# Fitting a minibinder to the mixed surface of Csx16

How does a small protein cover a surface that is oily in one place and charged in the next? This site on Csx16, a CRISPR-associated protein from Methanothermobacter, combines aromatic side chains, charged groups and a strand edge with backbone hydrogen bonds to offer. A binder has to shield the nonpolar parts from water without burying polar groups that lack a partner.

The target sequence: MCFWVCWWCLNLSYIVRRNNSIRGDFMCNEMDNGRIYIITRHQSTVHWILAKLNGKGLDRDVFVTGHLSNEMMLRMRKGDIVYGILPIHLIRRLLRKGVEYFHVVLPHVPYELRGKELTLKQVKEFGGQIWKIDDIKCFKV

The starting minibinder, 66 residues long: SRREAERLLEQIEKSEDVVRVKDLVEDLVRVLERMSEKEAERIFLRLMRILARKMKEGDMYYYRNQ

Structure prediction before any mutation:
Amino acid sequence: MCFWVCWWCLNLSYIVRRNNSIRGDFMCNEMDNGRIYIITRHQSTVHWILAKLNGKGLDRDVFVTGHLSNEMMLRMRKGDIVYGILPIHLIRRLLRKGVEYFHVVLPHVPYELRGKELTLKQVKEFGGQIWKIDDIKCFKV
Amino acid sequence: SRREAERLLEQIEKSEDVVRVKDLVEDLVRVLERMSEKEAERIFLRLMRILARKMKEGDMYYYRNQ
């Protein structure tokens, strides 16, 4: 076994941010829980959501990406969990697949700051909330 | 094995699914362990460039919760 390959595995973990204790459990025989996704470009929002998830003691990986690709949408399945600020039509598609969706809401953001990157302090200051969206009823006009 | 590693790199570069990218990288690591150190290093450097681009352009990464 090459030392270079072991060093390389350590470098891959550099991209992974540690959230809890590390365990090796590669050959689980039980059905896997759904995956957790955080879909936003706002890193302060990601960190804020991770802080809330860590307090719950979750035991699964959390995947972060800046946008919901078509490839991801096709692979997502019932039991997957999404946190984000997605447009209504994407939320509706997730719900129809049985994916649970949690919407990030910032109700007190001043108008001049809307759409801008916020600090973690500002997310908390502006009353960040997470709303579980169970259903969306839409009618084309 | 070198050809297998190159196919995995292409799949990694094209994928926009962070979960699939993670799985493909793990597969690539296993292939690189069976290659010469010199060839594995070349592929590894290409992989690092691809992953850096995905982080910069797509904000793509993950947290391993064990």
């Amino acid at each position: 076994m090459c030392f270079w390959v072991c060093w390389w595995c350590l470098n891959l973990s550099y991209i992974v941010r540690r959230n809890n204790s590390i365990r090796g459990d590669f050959m689980c025989n039980e059905m896997d829980n759904g995956r957790i996704y955080i879909i936003t470009r706002h890193q302060s929002t990601v960190h804020w959501i991770l802080a809330k998830l860590n307090g719950k003691g979750l035991d699964r990986d959390v995947f972060v990406t800046g946008h919901l690709s078509n490839e991801m949408m096709l692979r997502m399945r019932k039991g997957d969990i999404v946190y984000g600020i997605l447009p209504i039509h994407l939320i509706r598609r997730l719900l129809r697949k049985g994916v649970e969706y949690f919407h990030v809401v910032l109700p007190h953001v001043p108008y001049e700051l809307r759409g801008k990157e916020l600090t973690l302090k500002q997310v908390k200051e502006f009353g960040g909330q997470i709303w579980k969206i169970d259903d969306i009823k839409c009618f084309k006009v | 094995s070198r050809r297998e590693a190159e196919r995995l790199l292409e799949q990694i570069e094209k994928s926009e699914d962070v979960v699939r990218v993670k799985d493909l990288v793990e597969d690539l690591v296993r292939v690189l362990e069976r290659m010469s150190e010199k060839e594995a290093e070349r592929i590894f450097l290409r992989l690092m460039r691809i992953l850096a681009r995905k982080m910069k352009e797509g904000d793509m990464y993950y947290y391993r919760n064990q």

Every structure and outcome here is a computed prediction, untested by experiment. Each design was compared with its parent sequence, the best one up to that point.

At the start, the binder's second helix lay against target Phe63, the loop before it reached target Glu71 and Arg75, and the binder's C-terminal strand paired with the target strand at Val62 and Val64.

## 1. Tyr63Trp

With Tyr63Trp included, the binder was predicted to track the parent sequence closely. On the binder's strand, tyrosine had packed against target Leu50 and Val64. Tryptophan, in a shifted pose, met target Trp4, Leu50 and Val62 and kept the backbone hydrogen bond to Val62. Either ring apparently suited this hydrophobic patch, and tyrosine stayed.

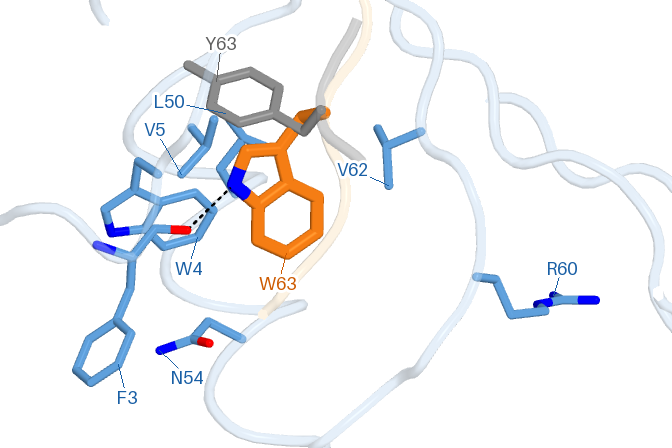
Tyr63Trp, with the old side chain in gray, the new one in orange, and target residues including Trp4, Leu50 and Val62 in blue. Only one of the repeated predictions is pictured each time, with dashes for its possible hydrogen bonds; some don't hold up in repeat predictions, and the text doesn't count them.

## 2. Val25Ile and Tyr63Ala

As a result of Val25Ile and Tyr63Ala, predicted affinity was lost, and no reliable pose emerged. Val25, in the binder's second helix, had made no consistent target contact. Removing the ring that covered target Leu50 and Val64 seems the likelier cause, but the two mutations were not separated.

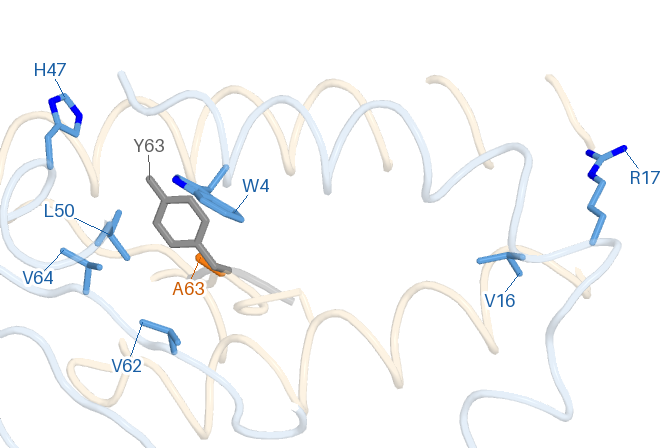
Tyr63Ala near target Leu50, Val62 and Val64.

## 3. Asp59Gly

By the model's reckoning, the Asp59Gly variant was a stronger binder than the parent sequence. Aspartate, in the loop before the binder's strand, had formed a salt bridge with target Arg41, whereas glycine only grazed target Val64, Thr65 and Gly66. The pose shifted, and hydrogen bonds to target Glu71 disappeared.

These contacts do not explain the gain, though glycine's backbone freedom may have eased the turn into the strand. Asp59Gly was carried forward.

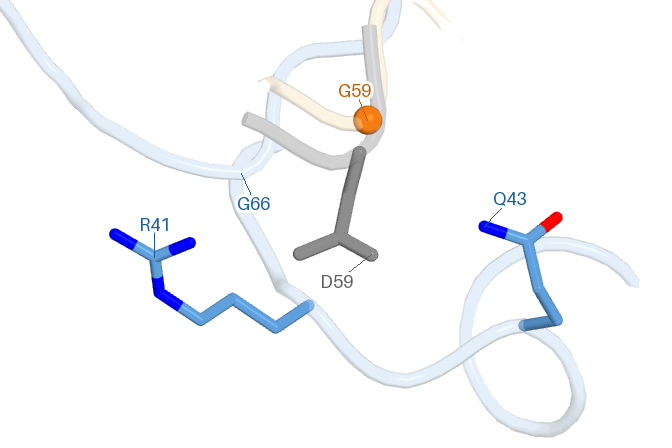
Asp59Gly beside target Arg41, Gln43 and Gly66.

## 4. Ser36Pro

As long as it carried Ser36Pro, the design was expected to outbind the parent sequence. Serine, in the loop between the binder's second and third helices, had no regular partner, and proline merely brushed target Arg18. Elsewhere, binder Tyr63 moved from target Leu58 back to Val64. Because proline restricts the backbone, the benefit may have come from a stiffer loop. Ser36Pro joined Asp59Gly in the parent sequence.

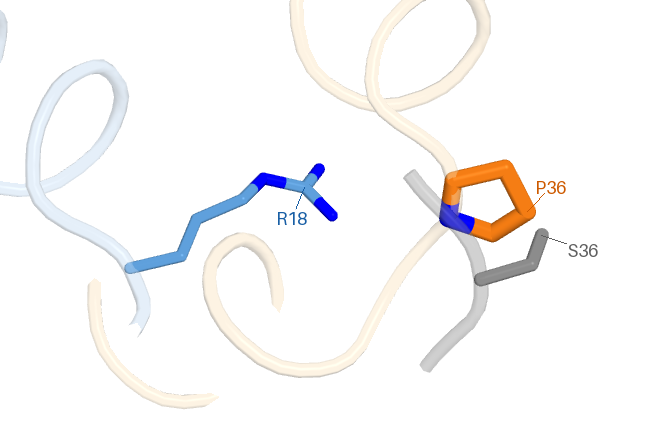
Ser36Pro with target Arg18.

## 5. Tyr61Val

As a result of Tyr61Val, modelled affinity fell. This binder strand position kept its backbone pairing and packing with target Val64, but exchanged target Gln43 for Trp8. Valine generally favors strands, so the loss suggests that tyrosine's longer reach mattered. Tyrosine was retained.

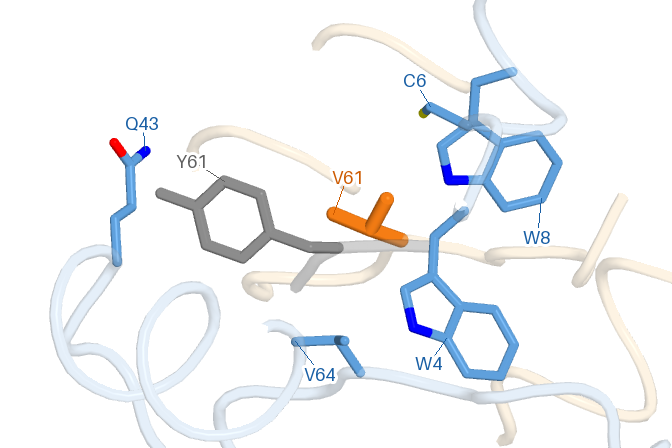
Tyr61Val among target Trp8, Gln43 and Val64.

## 6. Glu16Leu and Glu37Lys

In the model's estimation, the variant with Glu16Leu and Glu37Lys was a far weaker binder than the parent sequence. Binder loop position 16 kept its backbone hydrogen bond to target Ser69, while position 37, in the third helix, lost a faint contact with target Arg18. The pose shifted, separating binder Met55 from target Trp8 and binder Glu57 from target Arg41. Lysine may have been repelled by target Arg18, although neither mutation can be blamed alone.

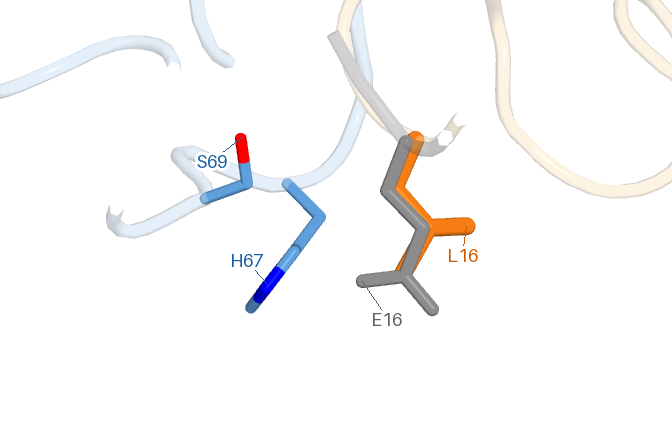
Glu16Leu next to target His67 and Ser69.

## 7. Asp17Glu

With Asp17Glu in place, the binder was predicted to fall far short of the parent sequence. The loop aspartate had nestled against target Glu71, Met72 and Arg75, forming a salt bridge with the arginine despite the glutamate's like charge. The variant could not be placed with confidence. Since charge was conserved, the extra methylene may have upset a close fit between attracting and repelling neighbors.

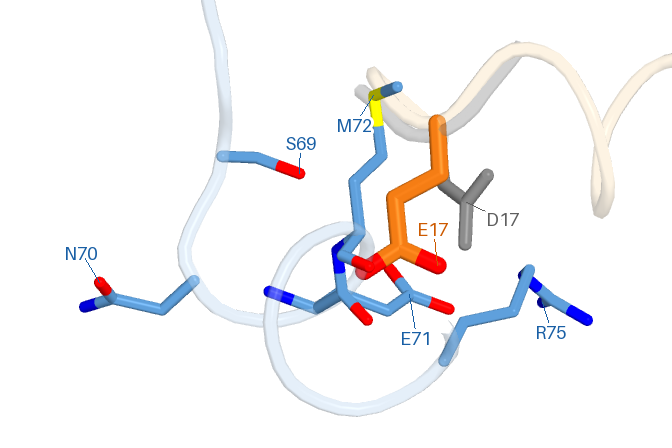
Asp17Glu laid onto the parent's pose, with target Glu71, Met72 and Arg75.

## 8. Gly58Leu and Met60Val

Following Gly58Leu and Met60Val, computed affinity dropped sharply, leaving no dependable pose. Binder Gly58, ending the third helix, had made a backbone hydrogen bond with target Gly66, while binder Met60, in the next loop, skimmed target Val64 and Thr65. Leucine or the branched valine may have strained this turn.

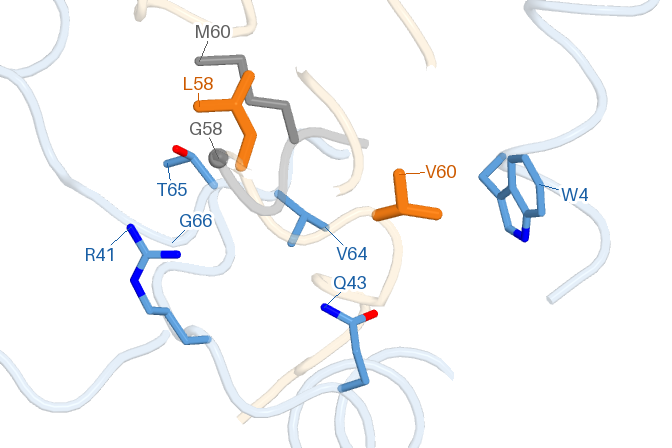
Gly58Leu and Met60Val laid onto the parent's pose, near target Val64, Thr65 and Gly66.

## 9. Val19Glu

By the model's reckoning, Val19Glu made a much weaker binder than the parent sequence. Valine, early in the binder's second helix, had sat among target Arg35, Tyr37, Phe63 and Arg75, and the variant found no convincing pose. Arginines might seem to invite an acid, but burying a charge against the aromatic rings probably cost more than it returned.

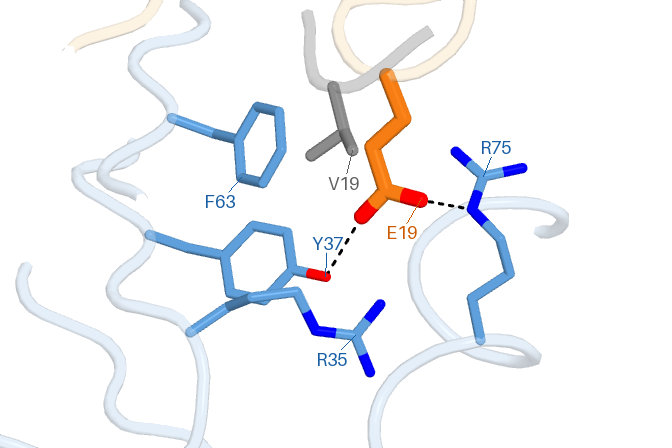
Val19Glu among target Arg35, Tyr37, Phe63 and Arg75.

## 10. Val19Ile

As long as Val19Ile was included, the binder was expected to underperform the parent sequence by a wide margin. Isoleucine still touched target Tyr37, Phe63 and Arg75, but no longer Arg35. The pose moved, breaking the salt bridge from binder Arg20 to target Glu71 and the hydrogen bond from binder Glu16 to target Ser69. The pocket seemed to have little room even for one more carbon.

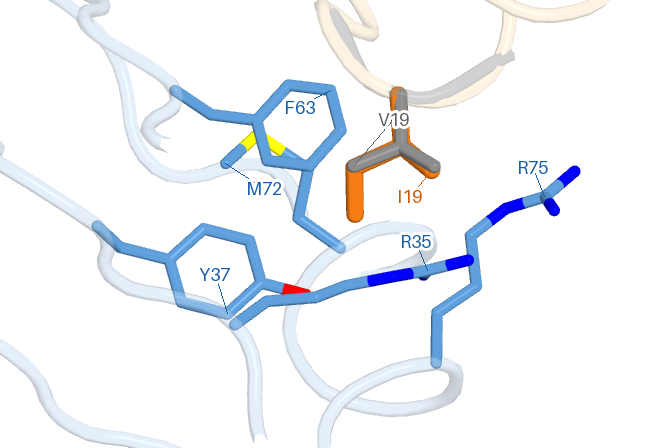
Val19Ile with target Tyr37, Phe63, Met72 and Arg75.

## 11. Met55Trp and Gly59Tyr

As a result of Met55Trp and Gly59Tyr, predicted affinity declined. Methionine in the binder's third helix had rested on target Trp8, whereas tryptophan met target Trp4 and Val5. The new loop tyrosine lay against target Arg41 and Gly66, and binder Glu57 lost its hydrogen bond to that arginine. Together, the bulky rings may have forced the accompanying shift in pose.

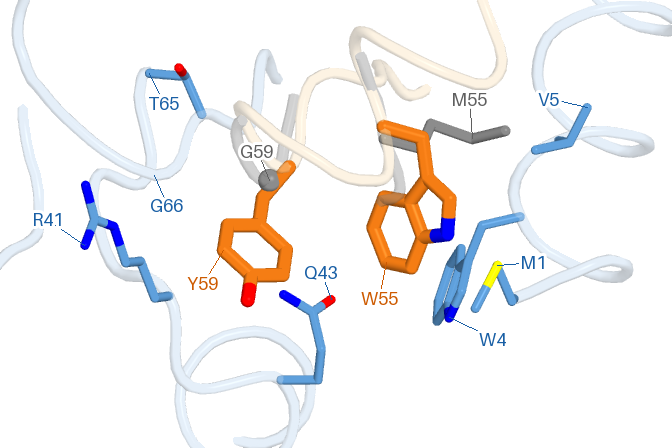
Met55Trp and Gly59Tyr near target Trp4, Val5, Arg41 and Gly66.

## 12. Tyr62Asn

The model judged the Tyr62Asn variant a far weaker binder than the parent sequence and gave it no trustworthy pose. This tyrosine on the binder's strand had packed against target Trp7, Asp61 and Phe63 while hydrogen bonding to the aspartate. Asparagine can form hydrogen bonds too, but presumably could not replace the ring's broad surface.

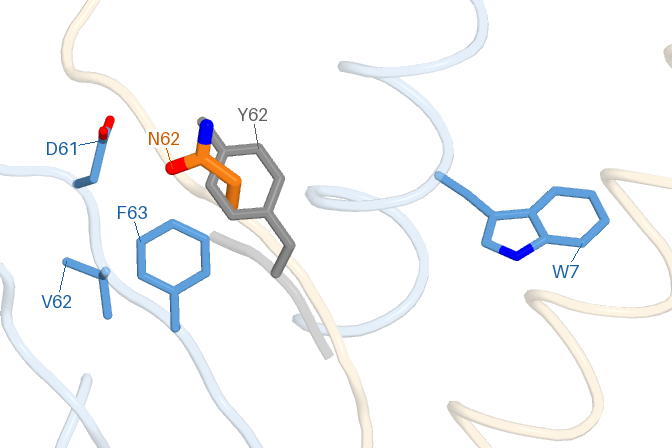
Tyr62Asn beside target Trp7, Asp61 and Phe63.

## 13. Lys22Thr and Leu32Phe

With Lys22Thr and Leu32Phe in its second helix, the binder was predicted to trail far behind the parent sequence. Lysine had reached target Trp7 and Phe63, but the shorter threonine touched only Phe63. Position 32 exchanged a backbone hydrogen bond to target Arg18 for packing against target Ile15. Lysine's long chain suits aromatic neighbors, so its removal may have hurt, but either mutation could be responsible.

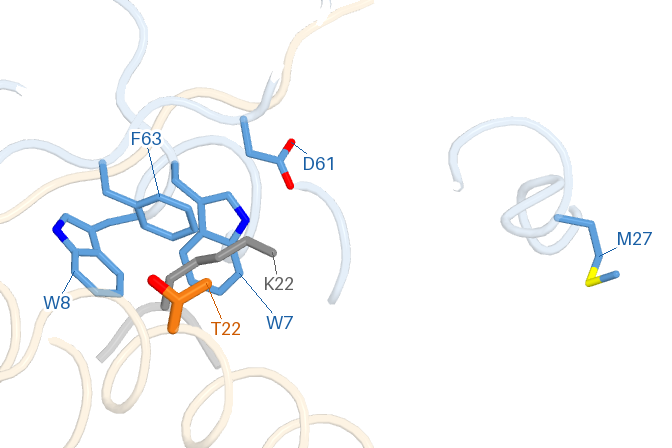
Lys22Thr near target Trp7, Trp8 and Phe63.

## 14. Glu33Phe

Glu33Phe resulted in a loss of modelled affinity. Glutamate, late in the binder's second helix, had leaned on target Tyr14, while phenylalanine met target Val16 in an altered pose. Binder Tyr63 gained contact with target Trp7 as binder Tyr62 lost it. The new hydrophobic contacts apparently did not pay for the rearrangement.

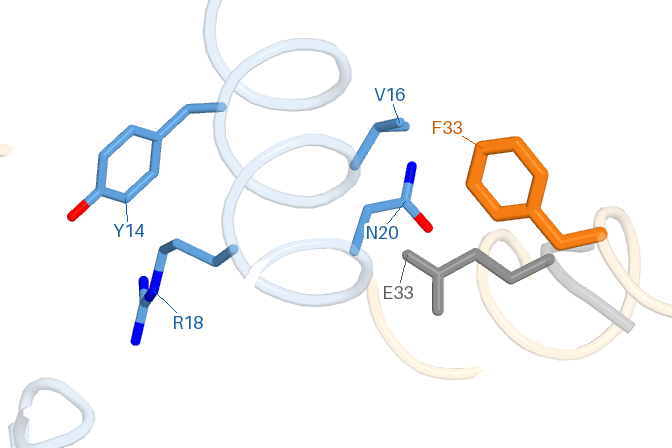
Glu33Phe with target Tyr14, Val16 and Arg18.

## 15. Met60Phe

By the model's reckoning, the Met60Phe variant bound far more weakly than the parent sequence. Where the binder's loop methionine had only grazed target Val64 and Thr65, phenylalanine settled against Thr65. However, the pose shifted and binder Arg20 lost its salt bridge to target Glu71. Closer local packing may have come at the expense of the wider fit.

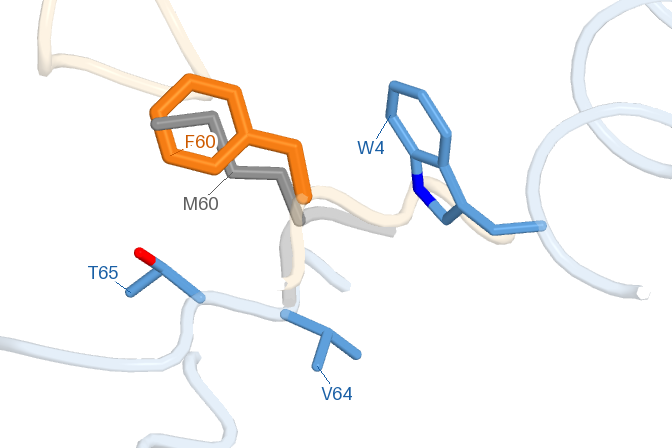
Met60Phe beside target Trp4, Val64 and Thr65.

## 16. Val19Phe

As long as it carried Val19Phe, the binder was expected to perform far below the parent sequence. No credible pose replaced valine's fit among target Arg35, Tyr37, Phe63 and Arg75. Alongside the glutamate and isoleucine results, this suggested a strict size limit, since all three replacements were larger than valine.

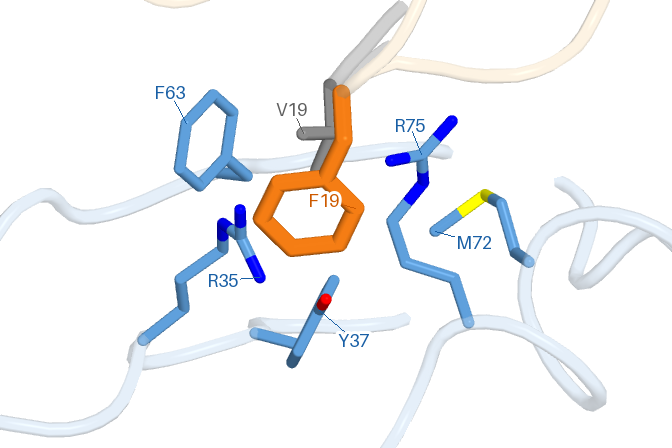
Val19Phe laid onto the parent's pose, among target Arg35, Tyr37, Phe63 and Arg75.

## 17. Asn65Tyr

As a result of Asn65Tyr, predicted affinity was neither gained nor lost. Asparagine, at the end of the binder's strand, had hydrogen bonded to the backbone of target Leu58. Tyrosine spread across target Cys2, Phe3, Trp4, Asn54 and Leu58 and hydrogen bonded to Asn54. Binder Arg20 lost its salt bridge to target Glu71, perhaps offsetting the added packing. The parent sequence stayed unchanged.

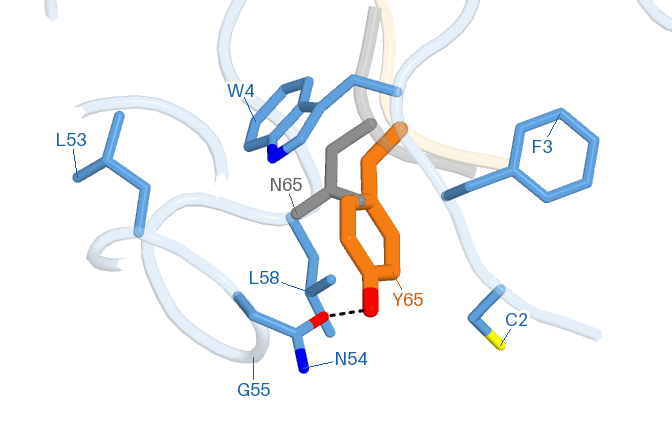
Asn65Tyr near target Phe3, Trp4, Asn54 and Leu58.

## 18. Glu26Lys and Phe44Ala

In the model's estimation, the variant with Glu26Lys and Phe44Ala was a stronger binder than the parent sequence. In the binder's second helix, lysine preserved glutamate's packing against target Met27 and added a hydrogen bond to the backbone of target Cys28. In the third helix, alanine gave up phenylalanine's contacts with target Asn11, Leu12 and Ile15.

Binder Lys22 gained a salt bridge to target Glu30, although binder Asp23 also came close to that acid. A more positive helix may have suited this region, or the smaller alanine may have let the surfaces settle together. Their contributions were not separated, and both mutations were kept.

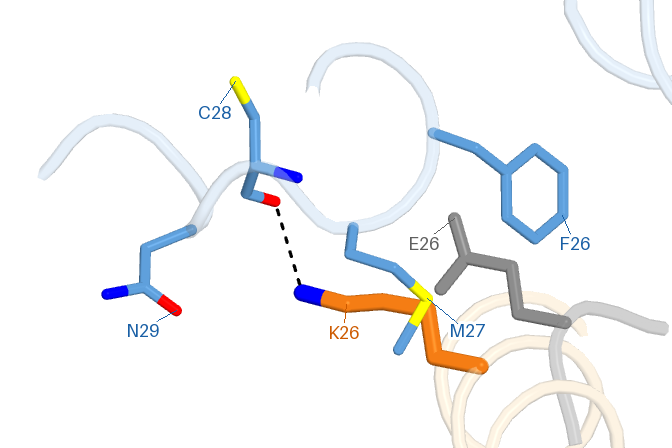
Glu26Lys alongside target Phe26, Met27 and Cys28.

## What Csx16 wants from a binder

Design 18 was the best overall. It combined Glu26Lys, Ser36Pro, Phe44Ala and Asp59Gly, had a confidently modelled interface, and was predicted to bind far better than the start.

Its sequence: SRREAERLLEQIEKSEDVVRVKDLVKDLVRVLERMPEKEAERIALRLMRILARKMKEGGMYYYRNQ

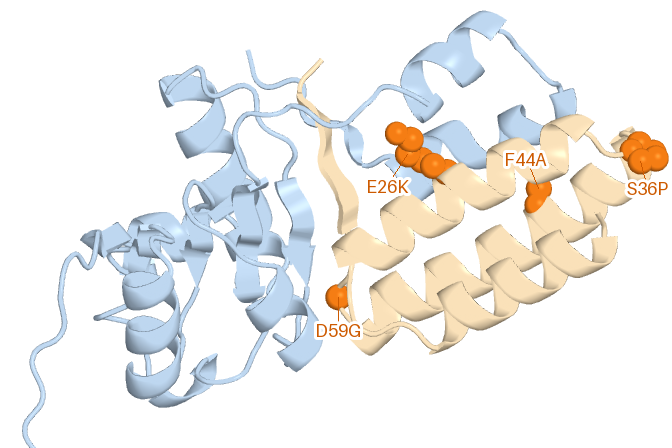
The whole final complex, with the target in pale blue, the binder in pale orange, and side chains that differ from the start as orange spheres.

The predictions favor a binder with closely sized side chains around the start of its second helix: a short acid at position 17 for target Arg75, and valine at 19 against target Tyr37 and Phe63. They also favor a backbone-paired strand bearing aromatic rings, with tyrosine at binder positions 61 and 62 and tyrosine or tryptophan at 63.

In the binder's loops, the predictions favor glycine at 59 and proline at 36, probably for their effects on backbone shape. Lysines at 22 and 26, alanine at 44, methionine at 55 and glycine at 58 belong to the preferred design too, but were varied only alongside other mutations.

The changes to avoid, according to the model, are lengthening the acid at binder position 17, adding size or charge at 19, stripping rings from the strand, and placing phenylalanine at 33 or 60. On this surface, extra bulk often made a local contact while disturbing others, so the predictions favor preserving the fit of the whole interface.